# Designing a minibinder against a COQ10 START domain

A tryptophan in a proline-rich loop is the most distinctive residue of this site, which continues along a largely hydrophobic helical surface to strands bearing aromatic side chains. The target is a Coenzyme Q-binding protein COQ10 START domain-containing protein from unclassified Gemmatimonadota. All structures and binding effects here are computed, and only experiments could confirm them.

Target sequence: MSATPGIAGRDEYRAMYMVDEIEMKAPLELCFRAGADVERWPEILPHYRWVRFHRKNDFGEGRVEMAARRNFGPLAYPVWWVSEMETDEERPAVLYRHVAGVTTEMDVEWSFEELGSGSTGVRIIHAWRDGPGWPLPRQLTRAISSAVIGPVFIHHVAGRTLRGIRDHVENPSTVNKR

Starting binder, 78 residues: NKELLKLVKMLEKYIDDNVSDDDEYSRFYKDFAKRVLAAIREVAEDGDFSDDEFDLIDDFLDSFIDGPDDFFNMMFRR

Modelled complex:
Amino acid sequence: MSATPGIAGRDEYRAMYMVDEIEMKAPLELCFRAGADVERWPEILPHYRWVRFHRKNDFGEGRVEMAARRNFGPLAYPVWWVSEMETDEERPAVLYRHVAGVTTEMDVEWSFEELGSGSTGVRIIHAWRDGPGWPLPRQLTRAISSAVIGPVFIHHVAGRTLRGIRDHVENPSTVNKR
Amino acid sequence: NKELLKLVKMLEKYIDDNVSDDDEYSRFYKDFAKRVLAAIREVAEDGDFSDDEFDLIDDFLDSFIDGPDDFFNMMFRR
């Protein structure tokens, strides 16, 4: 049963429709598991400070709080959000709707595609209708989202996450470090 | 809208004149603030804002004047 809406048609996302992609030289199941097992992220991704489920069902879905950092040289600026998280084993995909933080109302989709030769294509879509809920006209929050928040924060953090997961799954000996 | 464009231009100059390039936080703040101002300028060139909307925009832009820490606290908390 899905509590998280999927990404709607592209035209609805006037503030942001950002795609980040990477190839991981690892089987799809391993990539999907690394992308879905978000509680392990602070152990394997240096930019994640914590991941904490407020509510989690038997399928690993629920309300999850995530905190990361965005580095600007020696400064690490804290970023934070809460999402309703859902997994779809059939596609496969990991789906989010942000429910707290500056990015409230953002939809996020991770998708996984076999590329052959033991490789997986991993894609993240960040989709946002109106931008942050600031007391500003929506055309401004949309412009700020697409021109500033996306490139400066979303793309940077997403890219770092994708590369970190890639490095993790491409080196199985580090996956089971204990 | 001419008044908003004038305000944006004044703030762009203020940022150039008063925010140093000497450390990475200040350079990031300067770059980020100028990107926000540029986005606002493009919307203002193509549209008209009511007096109420202008007041909201003016209040938002005041956060740039309060300094980098206050601006980033408004953008991201925790």
């Amino acid at each position: 049963m899905s509590a998280t809406p999927g990404i709607a048609g592209r035209d609805e996302y006037r503030a942001m429709y950002m795609v980040d992609e990477i190839e991981m030289k690892a089987p799809l199941e391993l990539c999907f598991r690394a992308g879905a097992d978000v509680e392990r992220w602070p152990e394997i991704l240096p930019h994640y400070r914590w991941v904490r489920f407020h509510r989690k069902n038997d399928f690993g879905e629920g309300r999850v709080e995530m905190a990361a950092r965005r580095n600007f040289g020696p400064l690490a600026y804290p970023v934070w959000w809460v999402s309703e998280m859902e997994t779809d084993e059939e596609r496969p995909a990991v789906l989010y709707r942000h429910v707290a933080g500056v990015t409230t109302e953002m939809d996020v989709e991770w998708s996984f595609e076999e590329l052959g030769s033991g490789s997986t294509g991993v894609r993240i879509i960040h989709a946002w209708r109106d931008g942050p809920g600031w007391p500003l006209p929506r055309q401004l929050t949309r412009a700020i989202s697409s021109a500033v928040i996306g490139p400066v924060f979303i793309h940077h953090v997403a890219g770092r996450t994708l590369r970190g997961i890639r490095d993790h799954v491409e080196n199985p000996s580090t996956v089971n470090k204990r | 809208n001419k008044e908003l464009l004038k305000l944006v231009k004044m703030l762009e100059k203020y940022i150039d004149d008063n925010v140093s390039d000497d450390d990475e936080y200040s350079r990031f703040y300067k770059d980020f603030a100028k990107r926000v101002l540029a986005a606002i300028r493009e919307v203002a060139e193509d549209g008209d804002f009511s007096d109420d909307e202008f007041d909201l925009i003016d209040d938002f832009l005041d956060s740039f004047i309060d300094g980098p820490d206050d601006f980033f606290n408004m953008m991201f908390r925790r």

The binder meets the target through helices 2, 3 and 4 and some loop residues. Mutations are always in the binder, and each round is built on and compared with the running best.

Round 1. In Phe28His/Leu56Tyr/Arg78Glu, the original Phe28 rests against target Phe72, Val152 and Phe153, and Leu56 against target Pro135. Arg78 lies on target Trp80 and makes a backbone hydrogen bond to target Arg49. Predicted binding drops sharply, and the starting design stays. No reliable pose emerges. A polar histidine may suit the greasy patch poorly, but the three effects cannot be separated.

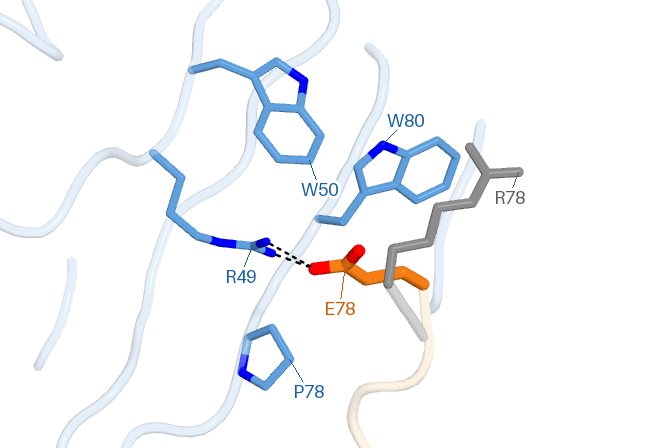
Arg78Glu near target Arg49 and Trp80, with the old side chain gray, the new one orange and target residues blue. Each close-up shows one of several predicted models, with close polar atoms joined by dashes; the description keeps to bonds found in a majority of the models.

Round 2. Gly47Ala changes a loop residue with no lasting target contact. With it, the binder is predicted to bind more tightly, and this becomes the running best. Ala47 only grazes target Gln139, while binder Val43 and Phe49 lose touch with that residue. The contacts hardly explain the gain; alanine may restrict a flexible loop.

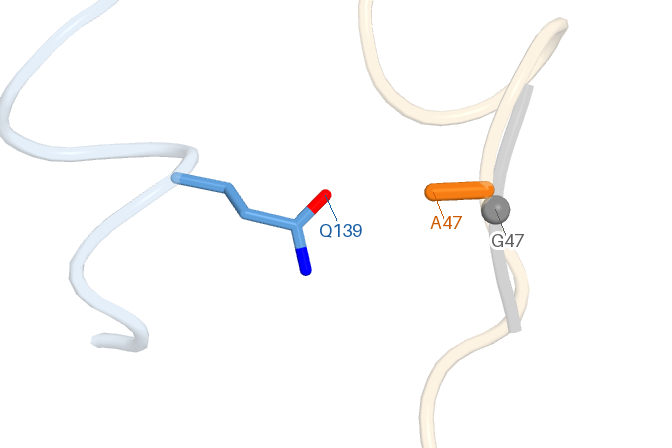
Gly47Ala beside target Gln139.

Round 3. Phe60Leu replaces a helix 3 ring that spans target Trp134, Leu136 and Ile144. The modelled hold on the target is far weaker, so Phe60 stays. Leucine reaches only Leu136, and contacts shift elsewhere, including a new backbone hydrogen bond from binder Met75 to target Trp134. The larger ring probably fills the space between the target's loop and helix better.

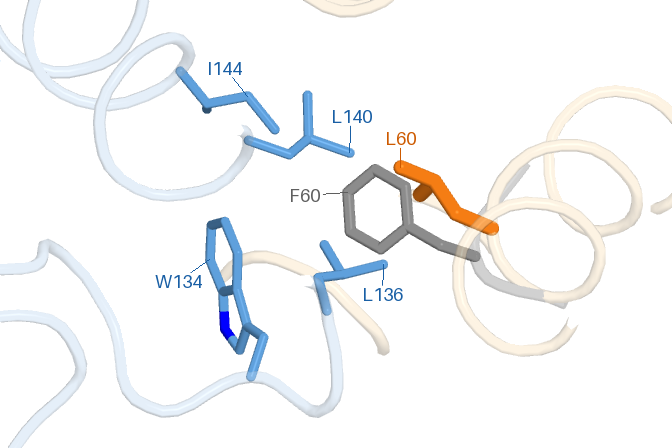
Phe60Leu with target Trp134, Leu136, Leu140 and Ile144.

Round 4. Asn1Ser/Phe32Leu/Met74Phe alters a terminus with no steady contact, a helix 2 residue lying on target Val148, Val152 and Phe153, and a helix 4 residue that brushes target Trp134. The computed verdict is improvement, and all three are carried forward. Ser1 remains free of the target, Leu32 keeps the same partners, and Phe74 settles against Trp134. Packing between the rings could help, although no single mutation can be credited.

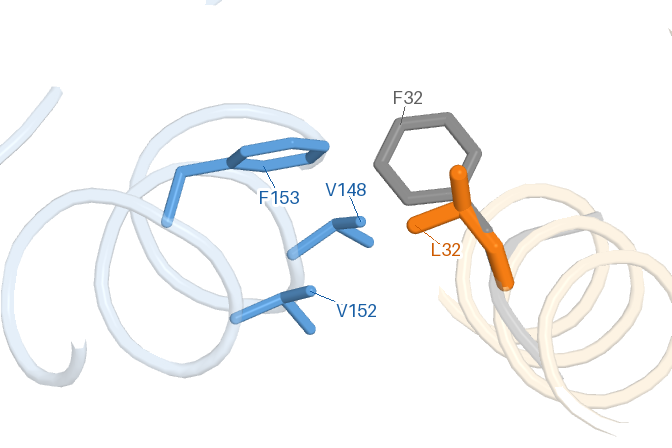
Phe32Leu with target Val148, Val152 and Phe153.

Round 5. Arg35Met/Val43Leu/Phe76Ile replaces residues that lean, respectively, on target Val148 and Val152, on target Gln139 and Leu140, and on target Tyr77. Binding is expected to be much weaker, and the variant is set aside. It cannot be placed on the target with confidence. All the replacements are hydrophobic, which suggests that greasiness alone is insufficient, but the responsible change is unknown.

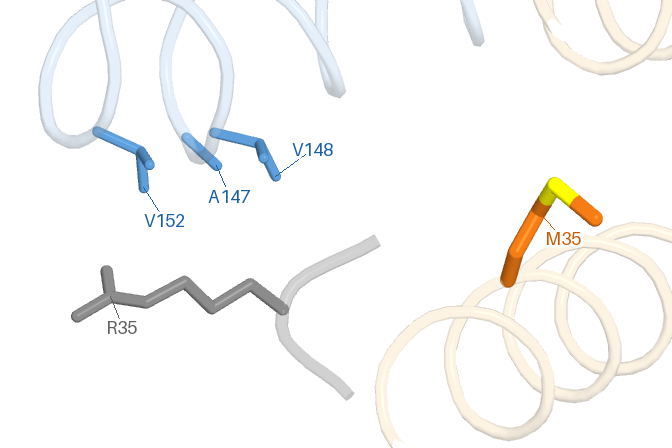
Arg35Met, laid onto the earlier design's pose, with target Ala147, Val148 and Val152.

Round 6. Before Ala47Glu/Phe74Leu/Arg78Lys, Ala47 skims target Gln139, Phe74 rests on target Trp134, and Arg78 by now has no stable partner. Binding holds roughly steady in the model, and the running best is retained. Glu47 packs against Gln139 and hydrogen-bonds to it, Leu74 hardly reaches Trp134, and Lys78 stays unengaged. A gain and a loss may cancel, or neither may matter much.

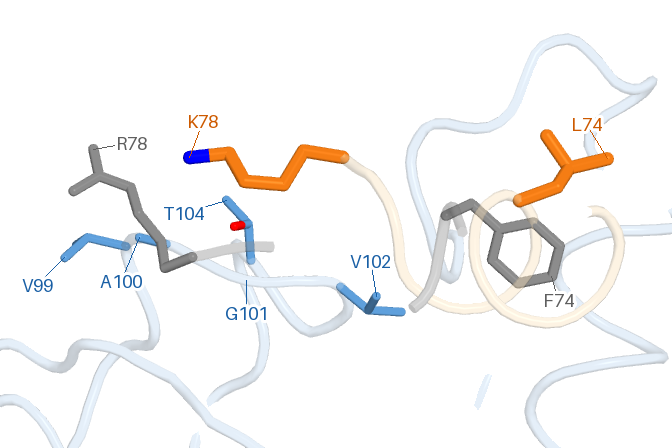
Arg78Lys and Phe74Leu, with the old binder laid onto the new pose, and target Val99 to Val102 and Thr104.

Round 7. Ile57Val shortens a helix 3 side chain that sits against target Pro137 and Leu140. The binder is predicted to bind more loosely, so isoleucine stays. Valine keeps both partners, leaving the loss unexplained by contacts alone. With one carbon fewer, it probably fills the same space less snugly.

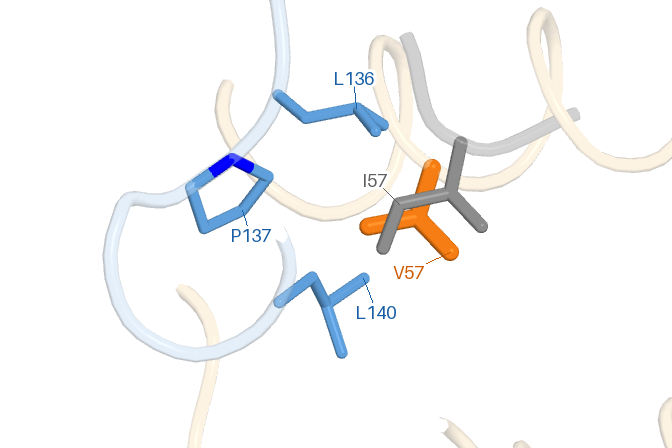
Ile57Val with target Leu136, Pro137 and Leu140.

Round 8. Leu32Ser changes the residue covering target Val148, Val152 and Phe153. The computed hold is much weaker, and Leu32 is kept. Serine makes no persistent contact with the target. Since both phenylalanine and leucine serve here, the patch seems to need hydrophobic bulk, which a small polar side chain cannot supply.

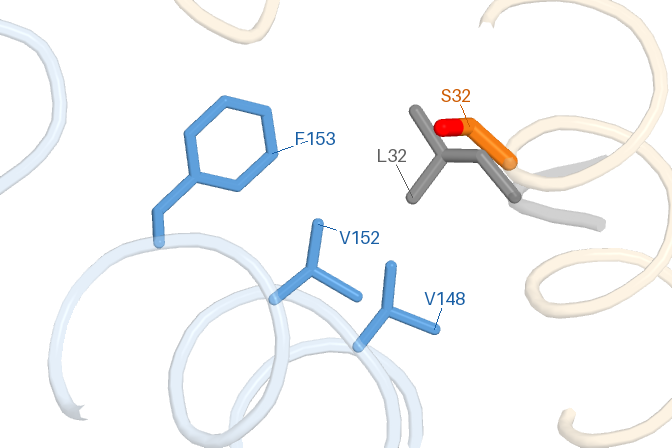
Leu32Ser with target Val148, Val152 and Phe153.

Round 9. Asp21Glu/Leu56Gln/Phe76Gln alters a loop residue with no regular partner, the leucine on target Pro135 and the phenylalanine on target Tyr77. The predicted verdict is improvement, making this the running best. Glu21 stays out of contact, Gln56 lies along Pro135 and target Leu136, and Gln76 hydrogen-bonds to Tyr77. Binder Phe28 also trades target Val152 for Leu75 and Tyr77. Glutamine can pack with its stem while offering a polar tip, which may suit these positions, but the gain belongs to the set.

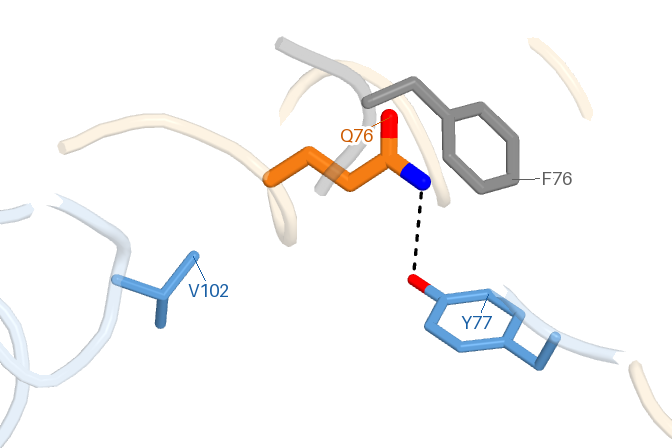
Phe76Gln, with the old binder laid onto the new pose, and target Tyr77 and Val102.

Round 10. Ala39Leu enlarges a helix 2 residue nestled against target Ala143 and Ile144. Binding is expected to be far weaker, so alanine remains. Leucine touches Ile144 and target Ala147 instead, and farther along the helix binder Phe28 loses target Leu75 and Tyr77. The helices probably approach too closely here to admit extra bulk without shifting.

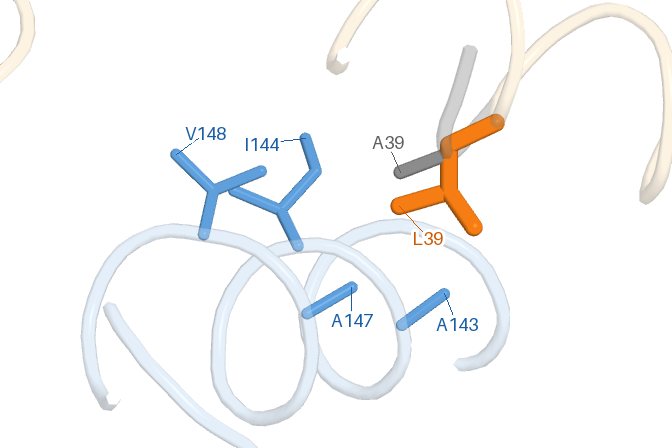
Ala39Leu with target Ala143, Ile144, Ala147 and Val148.

Round 11. Phe28Leu replaces the ring now set among target Phe72, Leu75 and Tyr77. Modelled binding is about level, and the running best keeps Phe28. Leucine retains Phe72 and Leu75 but gives up Tyr77, while binder Glu24 picks up target Leu75 and binder Leu32 picks up target Val152. A sizeable aliphatic side chain apparently suffices here.

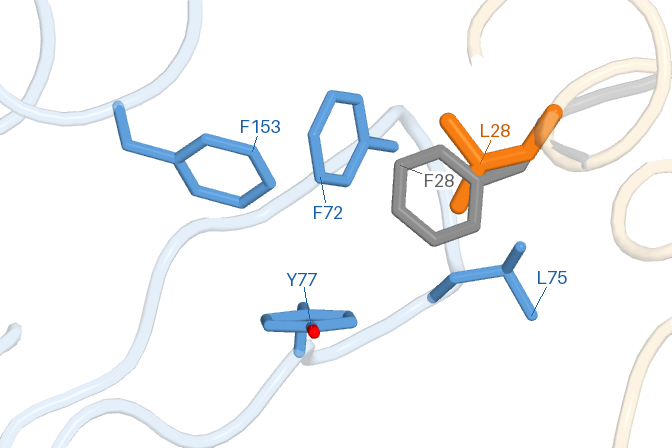
Phe28Leu with target Phe72, Leu75, Tyr77 and Phe153.

Round 12. Phe74Asp puts a charge in place of the ring lying on target Trp134 and Pro135. The binder is predicted to bind much as before, and the mutation is not adopted. The pose shifts, leaving Asp74 just brushing target Trp80. Binder Met75 loses Trp134 and Gln76 loses its hydrogen bond, but binder Phe60 regains Trp134, and Ile40 and Ile57 add hydrophobic contacts. This repacking may compensate, and it cautions against crediting Phe74 for round 4.

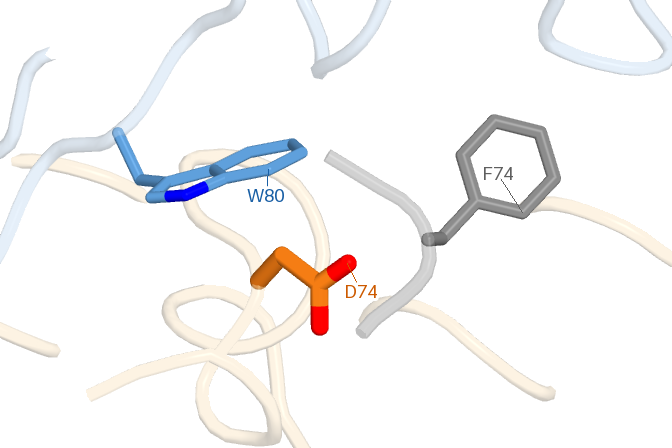
Phe74Asp, with the old binder laid onto the new pose, and target Trp80.

Round 13. Ile40His changes a helix 2 residue that abuts target Leu140. The predicted hold is weaker, so Ile40 stays. Histidine touches both Leu140 and target Ile144, and binder Leu32 and Phe60 gain contacts too. More contact need not mean a better fit: burying a polar ring among aliphatic side chains likely costs more than it returns.

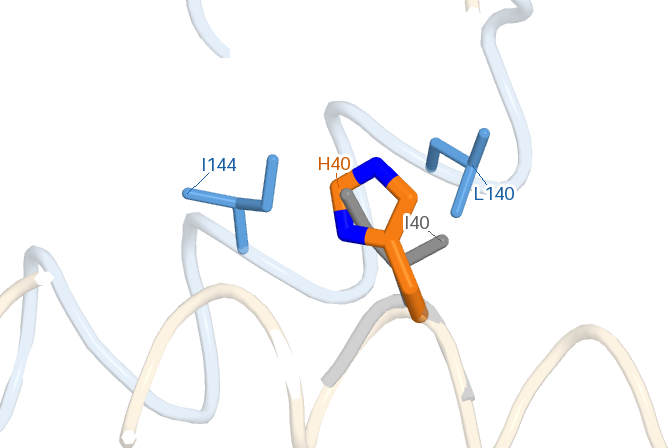
Ile40His with target Leu140 and Ile144.

Round 14. Before Phe49Met/Phe60Leu/Arg78Leu, loop residue Phe49 covers target Pro137 and Leu140, Phe60 meets target Leu136, and Arg78 lightly touches target Gly101, Val102 and Gly133. The computed verdict is severe impairment, and none of these is kept. Met49 loses steady contact, Leu60 still meets Leu136, and Leu78 settles on the two glycines. Phe60Leu alone was very costly in round 3 and could account for this, though losing the Phe49 ring may add to it.

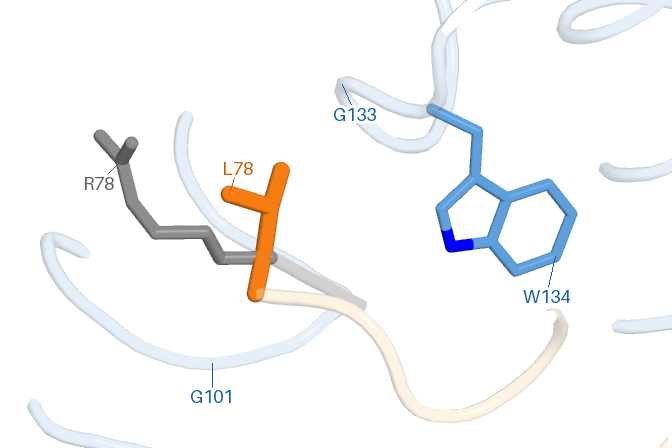
Arg78Leu with target Gly101, Gly133 and Trp134.

Round 15. Phe28Val/Arg35Val/Phe49Ile replaces the residues that lie, respectively, on target Phe72, Leu75 and Tyr77, on target Val148 and Val152, and on target Pro137 and Leu140. Binding is expected to be far weaker, and the running best stands. No trustworthy pose is found. Smaller, beta-branched side chains may fall short of their partners, and valine is a poor helix former, but the effects are not isolated.

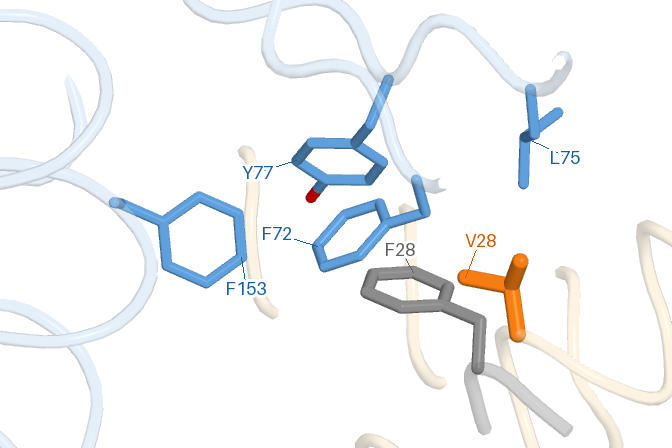
Phe28Val with target Phe72, Leu75, Tyr77 and Phe153.

The best design overall comes from round 9 and carries Asn1Ser/Asp21Glu/Phe32Leu/Gly47Ala/Leu56Gln/Met74Phe/Phe76Gln. It is predicted to bind far better than the start, with a confidently modelled interface.

Final sequence: SKELLKLVKMLEKYIDDNVSEDDEYSRFYKDLAKRVLAAIREVAEDADFSDDEFDQIDDFLDSFIDGPDDFFNFMQRR

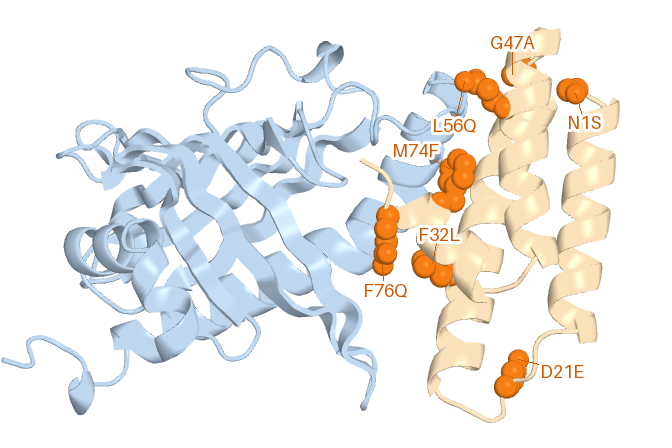
The final complex, with the target pale blue, the binder pale orange and side chains that differ from the start as orange spheres.

For this target, the predictions favor a closely fitted hydrophobic core. Binder position 32 needs a substantial nonpolar side chain near target Phe153, and position 28 takes phenylalanine or leucine against target Phe72 and Leu75. Around target Leu136, Pro137 and Leu140, the preferred residues are isoleucine at binder positions 40 and 57 and phenylalanine at 60. Position 39 should stay small opposite target Ala143 and Ile144. Binder Arg35, Val43 and Phe49 are prudent to keep, although they were changed only in combinations.

Outside that core, the models favor alanine over glycine at binder position 47, accept glutamines at 56 and 76, and tolerate varied chemistry at 74. They argue against polar residues at 32 or 40, trimming 57 or 60, and adding bulk at 39.